# Side chains at the interface of a minibinder and a Chroococcales nucleotidyltransferase

The starting design was a 91-residue helical minibinder, set against a largely helical nucleotidyltransferase sequence from Chroococcales.

Target: MRKDGERVQDIQEAILRIEKYSIRGKNVFLQDELIQTWILHHLQIIGEASRAMSEDFVNSHPEIEWLDIADFRNVIVHEYFQKTL

Starting binder: SNILRRLIRIIKSGSFLYPIAAYIIAAIKGKKGKKAKEKDIESAVKEFNSLLEEEEENDEVEDDEDMVIALLKAMSKFIKRQKKKAAKANQ

Folding the sequences together gives this model.
């Protein structure tokens, strides 16, 4: 039973959900705030799954900036958020 | 496997990478109250795709976990580079 494997699966599923609406093209993404919000939400899910990785898994991938990925959504919302995001 | 390689190509097609790059660039430029320009986003997508291709080759991706790890490595490098660009633009 691998809890890190479950977190990787969560990330993969969030990626597929982002793709579901991003496949409609960049113009749709740029003009549709609901699609933007959906994508931002799933980026947050990627960040939370990354934060939940075991210490051993994190240490085996030191080239990954785990804190930046985990804090990704908060960086967007907190530092740069306009009501349009 | 062939299925995994198809997933990698779909991810690299730009339809997936564009929203990620757009949000990162918009977040960084939002400090100045400016929206990201389409040209900046498209340049960022090309940079992100190049980073992902490099990580895919270096990691010898064989399964979905390897692909997720390669993507996270590319995201880490991309975020670090964009933060450096933003910090220098403010100096």
């Amino acid at each position: 039973m691998r809890k890190d494997g479950e977190r990787v699966q969560d990330i993969q599923e969030a990626i597929l959900r982002i793709e579901k609406y991003s496949i409609r093209g960049k113009n749709v993404f740029l003009q549709d705030e609901l699609i933007q919000t959906w994508i931002l939400h799933h980026l947050q899910i990627i960040g939370e799954a990354s934060r939940a990785m075991s210490e051993d898994f994190v240490n085996s991938h030191p080239e990954i900036e785990w804190l930046d990925i985990a804090d990704f959504r908060n960086v967007i919302v907190h530092e740069y958020f306009q009501k349009t995001l | 496997s062939n299925i995994l390689r198809r997933l990698i190509r779909i991810i690299k097609s730009g339809s997936f990478l564009y929203p990620i790059a757009a949000y990162i660039i918009a977040a960084i430029k939002g400090k100045k109250g400016k929206k990201a320009k389409e040209k900046d986003i498209e340049s960022a997508v090309k940079e992100f795709n190049s980073l992902l291709e490099e990580e895919e080759e270096n990691d010898e991706v064989e399964d979905d976990e390897d692909m997720v790890i390669a993507l996270l490595k590319a995201m880490s490098k991309f975020i670090k580079r964009q933060k450096k660009k933003a910090a220098k633009a403010n100096q």

Binder helix 2 lay across target F29, I39, L43 and F72, while helix 4 ran from target V8 and I11 to I64, W66 and I69. Helix 1 touched target I15 and E19, and helix 3 offered two glutamates to target K26.

All structures were generated by a model, and scoring them gave predicted, not measured, effects on binding. Each mutant was compared with the parent, meaning the best design so far. Swaps always refer to binder positions.

## Helix 2 and its neighbors

A21P+V45K+D64P was computed to be unfavorable. Binder A21 and V45 had no stable target contacts, D64 only grazed target Q12, and the mutant could not be placed reliably. Proline within helix 2 may have disturbed the fold, but no swap was isolated.

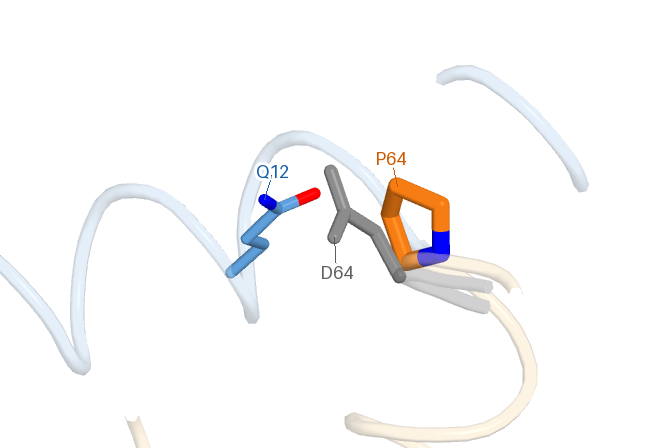
D64P beside target Q12, with the old side chain gray, the new one orange and target residues blue. These views use one predicted model apiece and draw its polar contacts as dashes; a bond that most other predictions lack is treated as absent in the text.

P19K was inferior by the score. The proline had nestled against target S22, F29 and I39, whereas the lysine mutant had no dependable pose. A long, charged side chain probably suited this mostly nonpolar spot poorly.

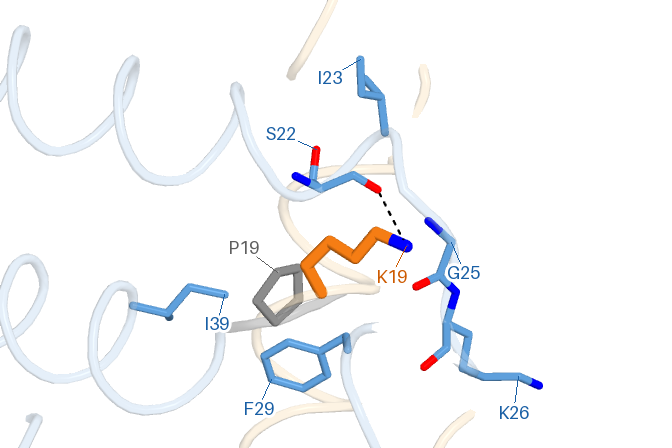
P19K among target S22, K26, F29 and I39.

Y18D also came out unfavorable. The tyrosine had rested on target K26, F29 and L30, and with aspartate the placement became uncertain. A short carboxylate presumably could not replace the ring's broad surface, even near a lysine.

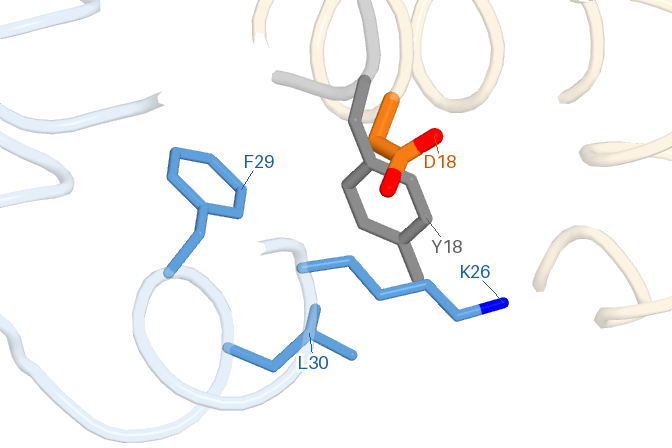
Y18D beside target K26, F29 and L30.

## Positions 72 and 18

For L7A+L72A+K73V, the computed effect was unfavorable. Binder L7 had brushed target Q12, L72 had met target I64, W66 and I69, and K73 had formed a salt bridge with target E63. The mutant, which found no convincing pose, gave up nonpolar bulk and a charge together, so the cause was unclear.

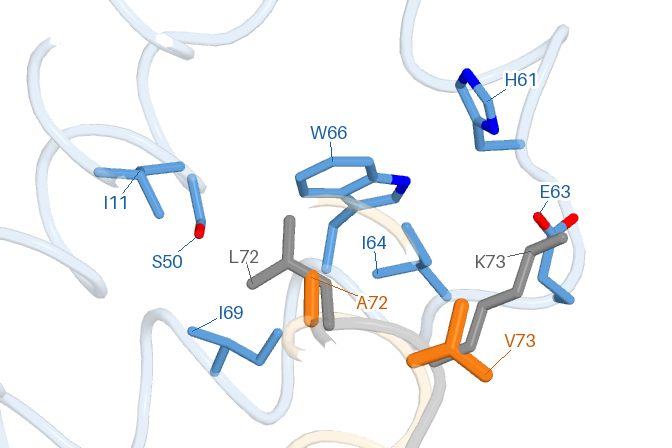
L72A+K73V near target E63, I64, W66 and I69.

L72D alone was far inferior by the score. It replaced the leucine facing target I64, W66 and I69 with a charge, and no reliable complex emerged. Stripping water from a carboxylate among hydrophobic side chains is costly, which likely explained the result.

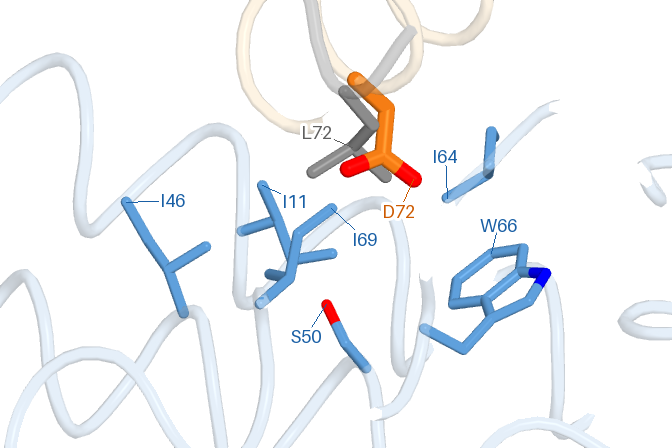
L72D laid onto the parent's pose, near target I64, W66 and I69.

Y18K was computed to be unfavorable. Again the ring covering target K26, F29 and L30 was gone, and the pose was unresolved. With both charges faring poorly, loss of the ring seemed a better explanation than repulsion from target K26 alone.

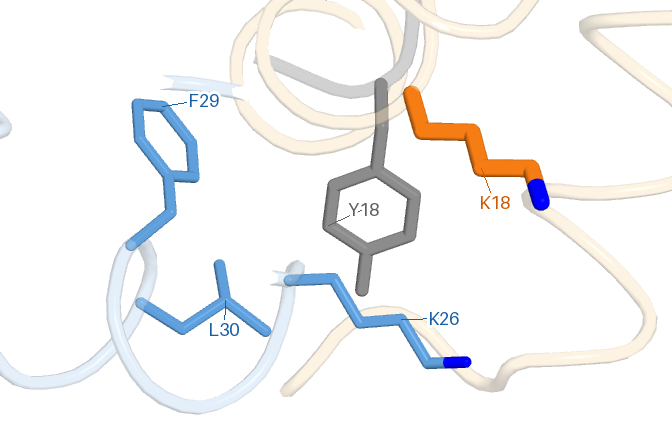
Y18K beside target K26, F29 and L30.

## Where helices 1 and 2 meet the target

P19A was superior by the score and became the parent. Alanine kept only target F29 of the proline's three partners, and the binder shifted. Binder R9 gained a salt bridge to target E19, and I10 reached target L16 and I18. Meanwhile, the binder lost S15's backbone hydrogen bond to target S22, Y23's contact with target F29 and E38's salt bridge to target K26. The benefit may have come from the new seating more than from alanine itself.

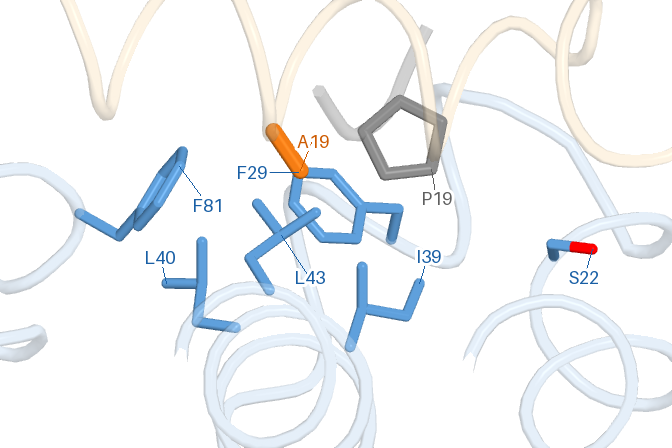
P19A near target S22, F29 and I39.

I3V+R6F+I24L proved strongly unfavorable in the calculation. Binder I3 had been peripheral, R6 had touched target L16 and paired with target E19, and I24 had leaned on target F72. No trustworthy pose remained. Removing the salt bridge was one plausible cause among three untangled by no single mutant.

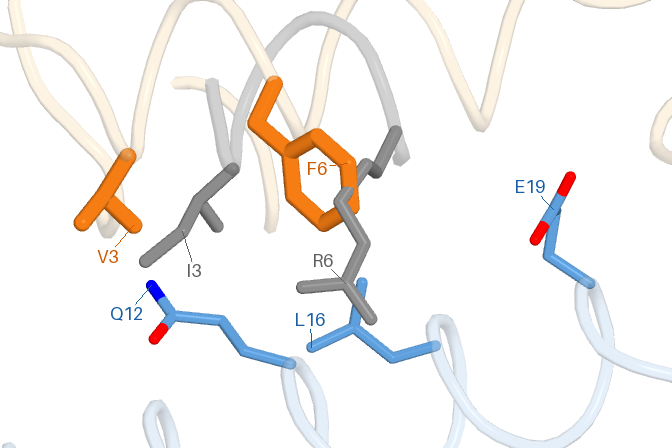
I3V+R6F near target Q12, L16 and E19.

Y18E was inferior by a wide margin. Glutamate has more reach than aspartate, yet it too left the binder without a settled position. This reinforced the inference that target K26, F29 and L30 favored a broad, uncharged surface.

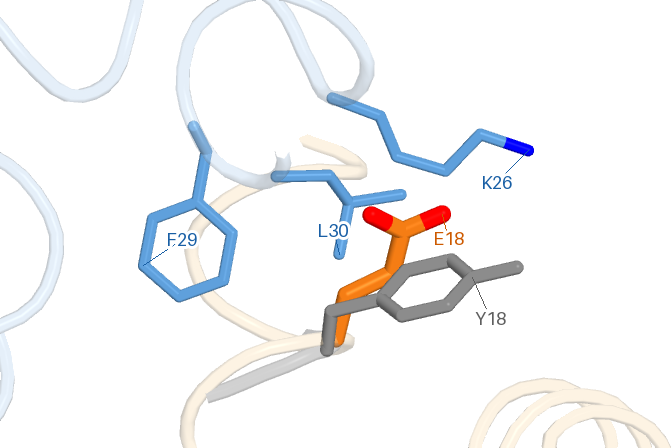
Y18E laid onto the parent's pose, beside target K26, F29 and L30.

L7Y+I24L+E42L was computed to be very unfavorable. Binder L7 had touched target Q12, I15 and L16, but tyrosine held none of them steadily. Position 24 traded target F72 for a faint contact with target I76, and position 42 lost its salt bridge to target K26, although binder E38 picked one up. With three sites weakened, none could be singled out.

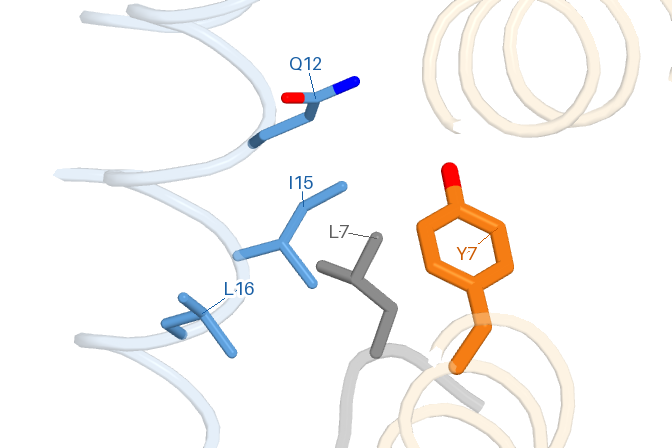
L7Y near target Q12, I15 and L16.

## The nonpolar faces of helices 4, 2 and 1

By the score, S15E+V68N+L72F was far inferior. Binder S15 had hydrogen-bonded to the backbone of target S22 and G25, V68 had met target V8, I11 and Q12, and L72 had filled the space by target I11, I64, W66 and I69. The mutant's placement was unreliable, with lost hydrogen bonds, added polarity and crowding all possible causes.

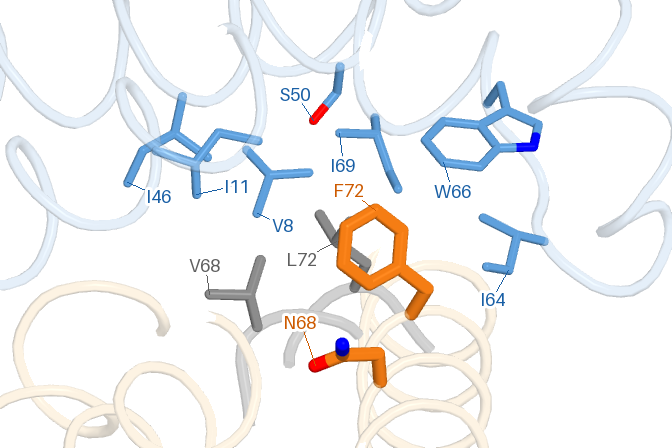
V68N+L72F near target V8, I11, I64, W66 and I69.

I24Y gave an unfavorable prediction. Tyrosine still touched target F72, but neighboring binder Y23 lost both its packing and its backbone hydrogen bond there, touching target I76 instead. The larger ring may have displaced its neighbor.

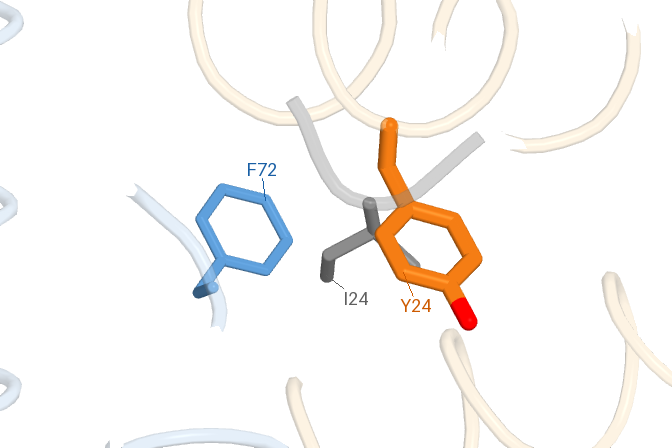
I24Y beside target F72.

L7M left the score essentially unchanged, and the parent was retained. Methionine met the same target residues as leucine, Q12, I15 and L16, suggesting that another flexible nonpolar chain of similar size could serve.

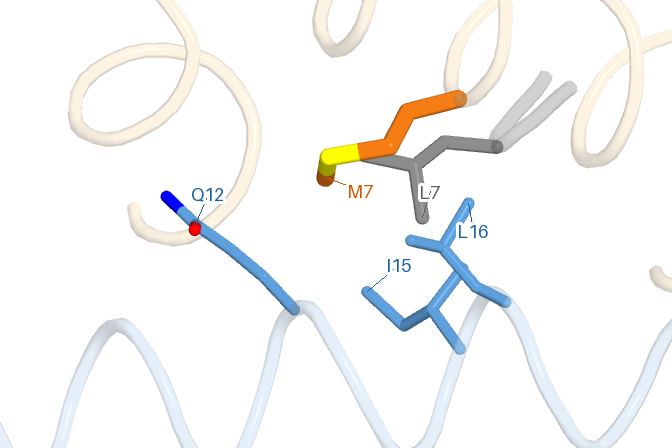
L7M against target Q12, I15 and L16.

The swap I10Y was computed to be highly unfavorable. Isoleucine had fitted against target I15, L16, I18 and E19, while tyrosine yielded no credible pose. The ring was probably too large for that snug site.

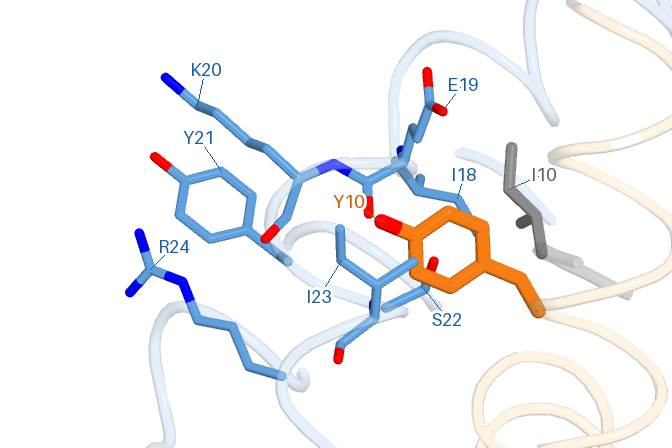
I10Y laid onto the parent's pose, near target I18, E19 and S22.

Y23L was far superior by the score and was carried forward. Tyrosine had touched target F72 and V75 and hydrogen-bonded to the F72 backbone. Leucine instead settled among target F29, I39, L40, L43 and F81. Binder A19, A22 and A26 also gained target I39, F29 and F81, respectively, though a few contacts elsewhere lapsed. A compact aliphatic side chain apparently fitted this hydrophobic pocket and let helix 2 sit closer, outweighing the lost hydrogen bond.

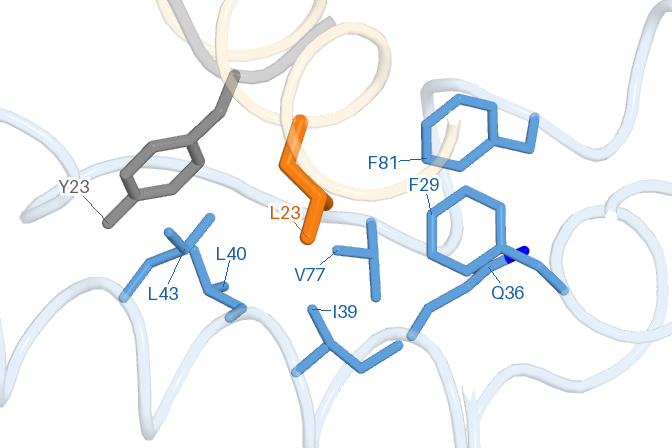
Y23L among target F29, I39, L40, L43 and F81.

S15D+A19P+D64P was computed to be favorable, making it the next parent. Binder D15 gave up serine's hydrogen bond to the target S22 backbone, P64 gave up aspartate's to target Q12, and the restored P19 touched target F29 and I39 just as alanine had. These contacts did not explain the gain. Proline near a helix start can stiffen the backbone, but no swap could be credited individually.

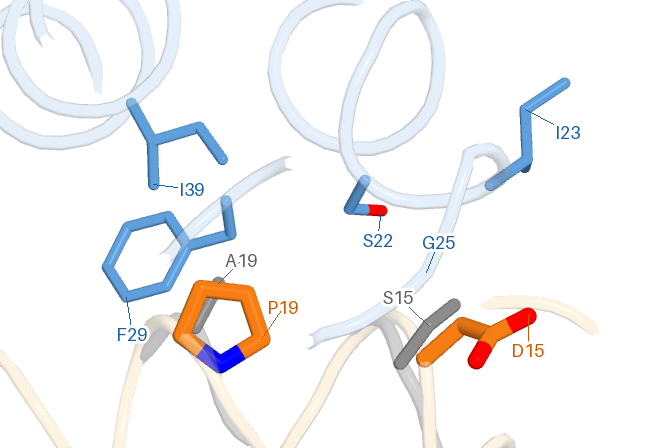
S15D+A19P near target S22, G25, F29 and I39.

## Helix 4 and the far end of helix 2

S76G was neutral by the score and was not kept. Serine's contact with target I64 and hydrogen bond to the target E65 backbone disappeared. Binder I69 and L72 gained target I64, however, and binder I79 gained target I69, perhaps compensating.

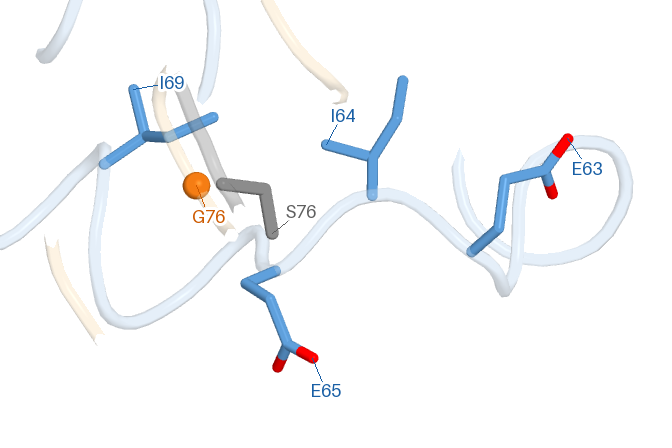
S76G near target I64, E65 and I69.

At the same position, S76R was computed to be unfavorable. Arginine lost that hydrogen bond and only skimmed target I64 and W66. Binder L72 exchanged target W66 for S50, L23 lost target F81, and K83 lost its salt bridge to target D68. Since glycine was tolerated, bulk or charge seemed likelier culprits than the missing bond.

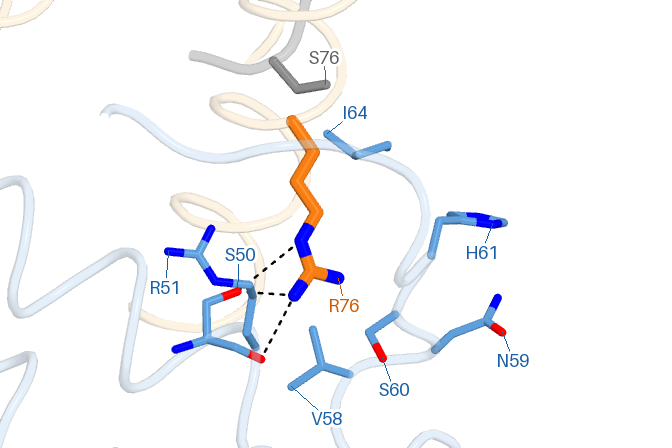
S76R near target S50, H61 and I64.

A26W+G30F+L72I scored as inferior to the parent. Binder W26 kept target F81 and exchanged Y80 for F29, L30 and L85, while F30 reached target E79. Binder I72 kept target I11 and gained I64 but lost W66 and I69. That loss may have outweighed the added aromatic surface, though the swaps were not separated.

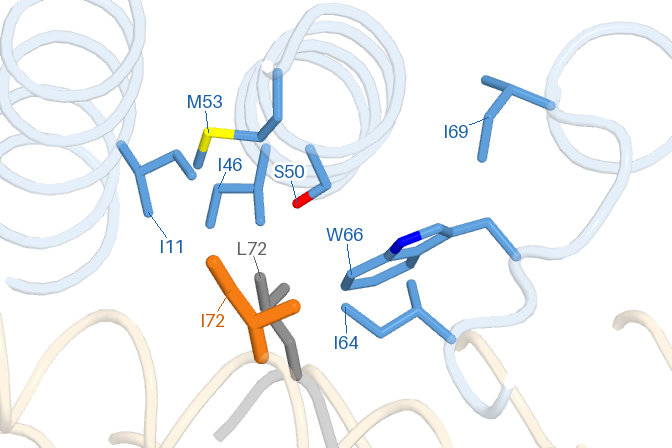
L72I among target I11, I64, W66 and I69.

## The whole interface

The best design carried S15D+Y23L+D64P, with position 19 back to proline. It was far superior to the start by the score, and its modelled interface was confident.

Final binder: SNILRRLIRIIKSGDFLYPIAALIIAAIKGKKGKKAKEKDIESAVKEFNSLLEEEEENDEVEDPEDMVIALLKAMSKFIKRQKKKAAKANQ

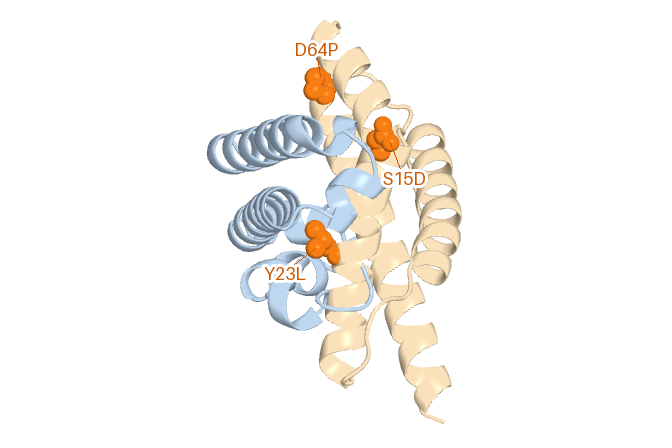
The final complex, with the target pale blue, the binder pale orange and side chains that differ from the start as orange spheres.

The predictions favored well-fitted nonpolar side chains over sheer size. On binder helix 2, that meant leucine at 23 for the pocket of target F29, I39, L40, L43 and F81, tyrosine at 18 over target K26, F29 and L30, proline or alanine at 19, and isoleucine at 24 against target F72. Helix 1 did best with leucine or methionine at 7 and isoleucine at 10. On helix 4, the favored arrangement was leucine at 72 facing target I11, W66 and I69, with a small residue at 76.

Binder E42, K73, K80 and K83 retained salt bridges to target K26, E63, E65 and D68, respectively, though none was tested alone. The predictions argued against charges at binder positions 18 and 72, lysine at 19, arginine at 76, and tyrosine at 10, 23 or 24.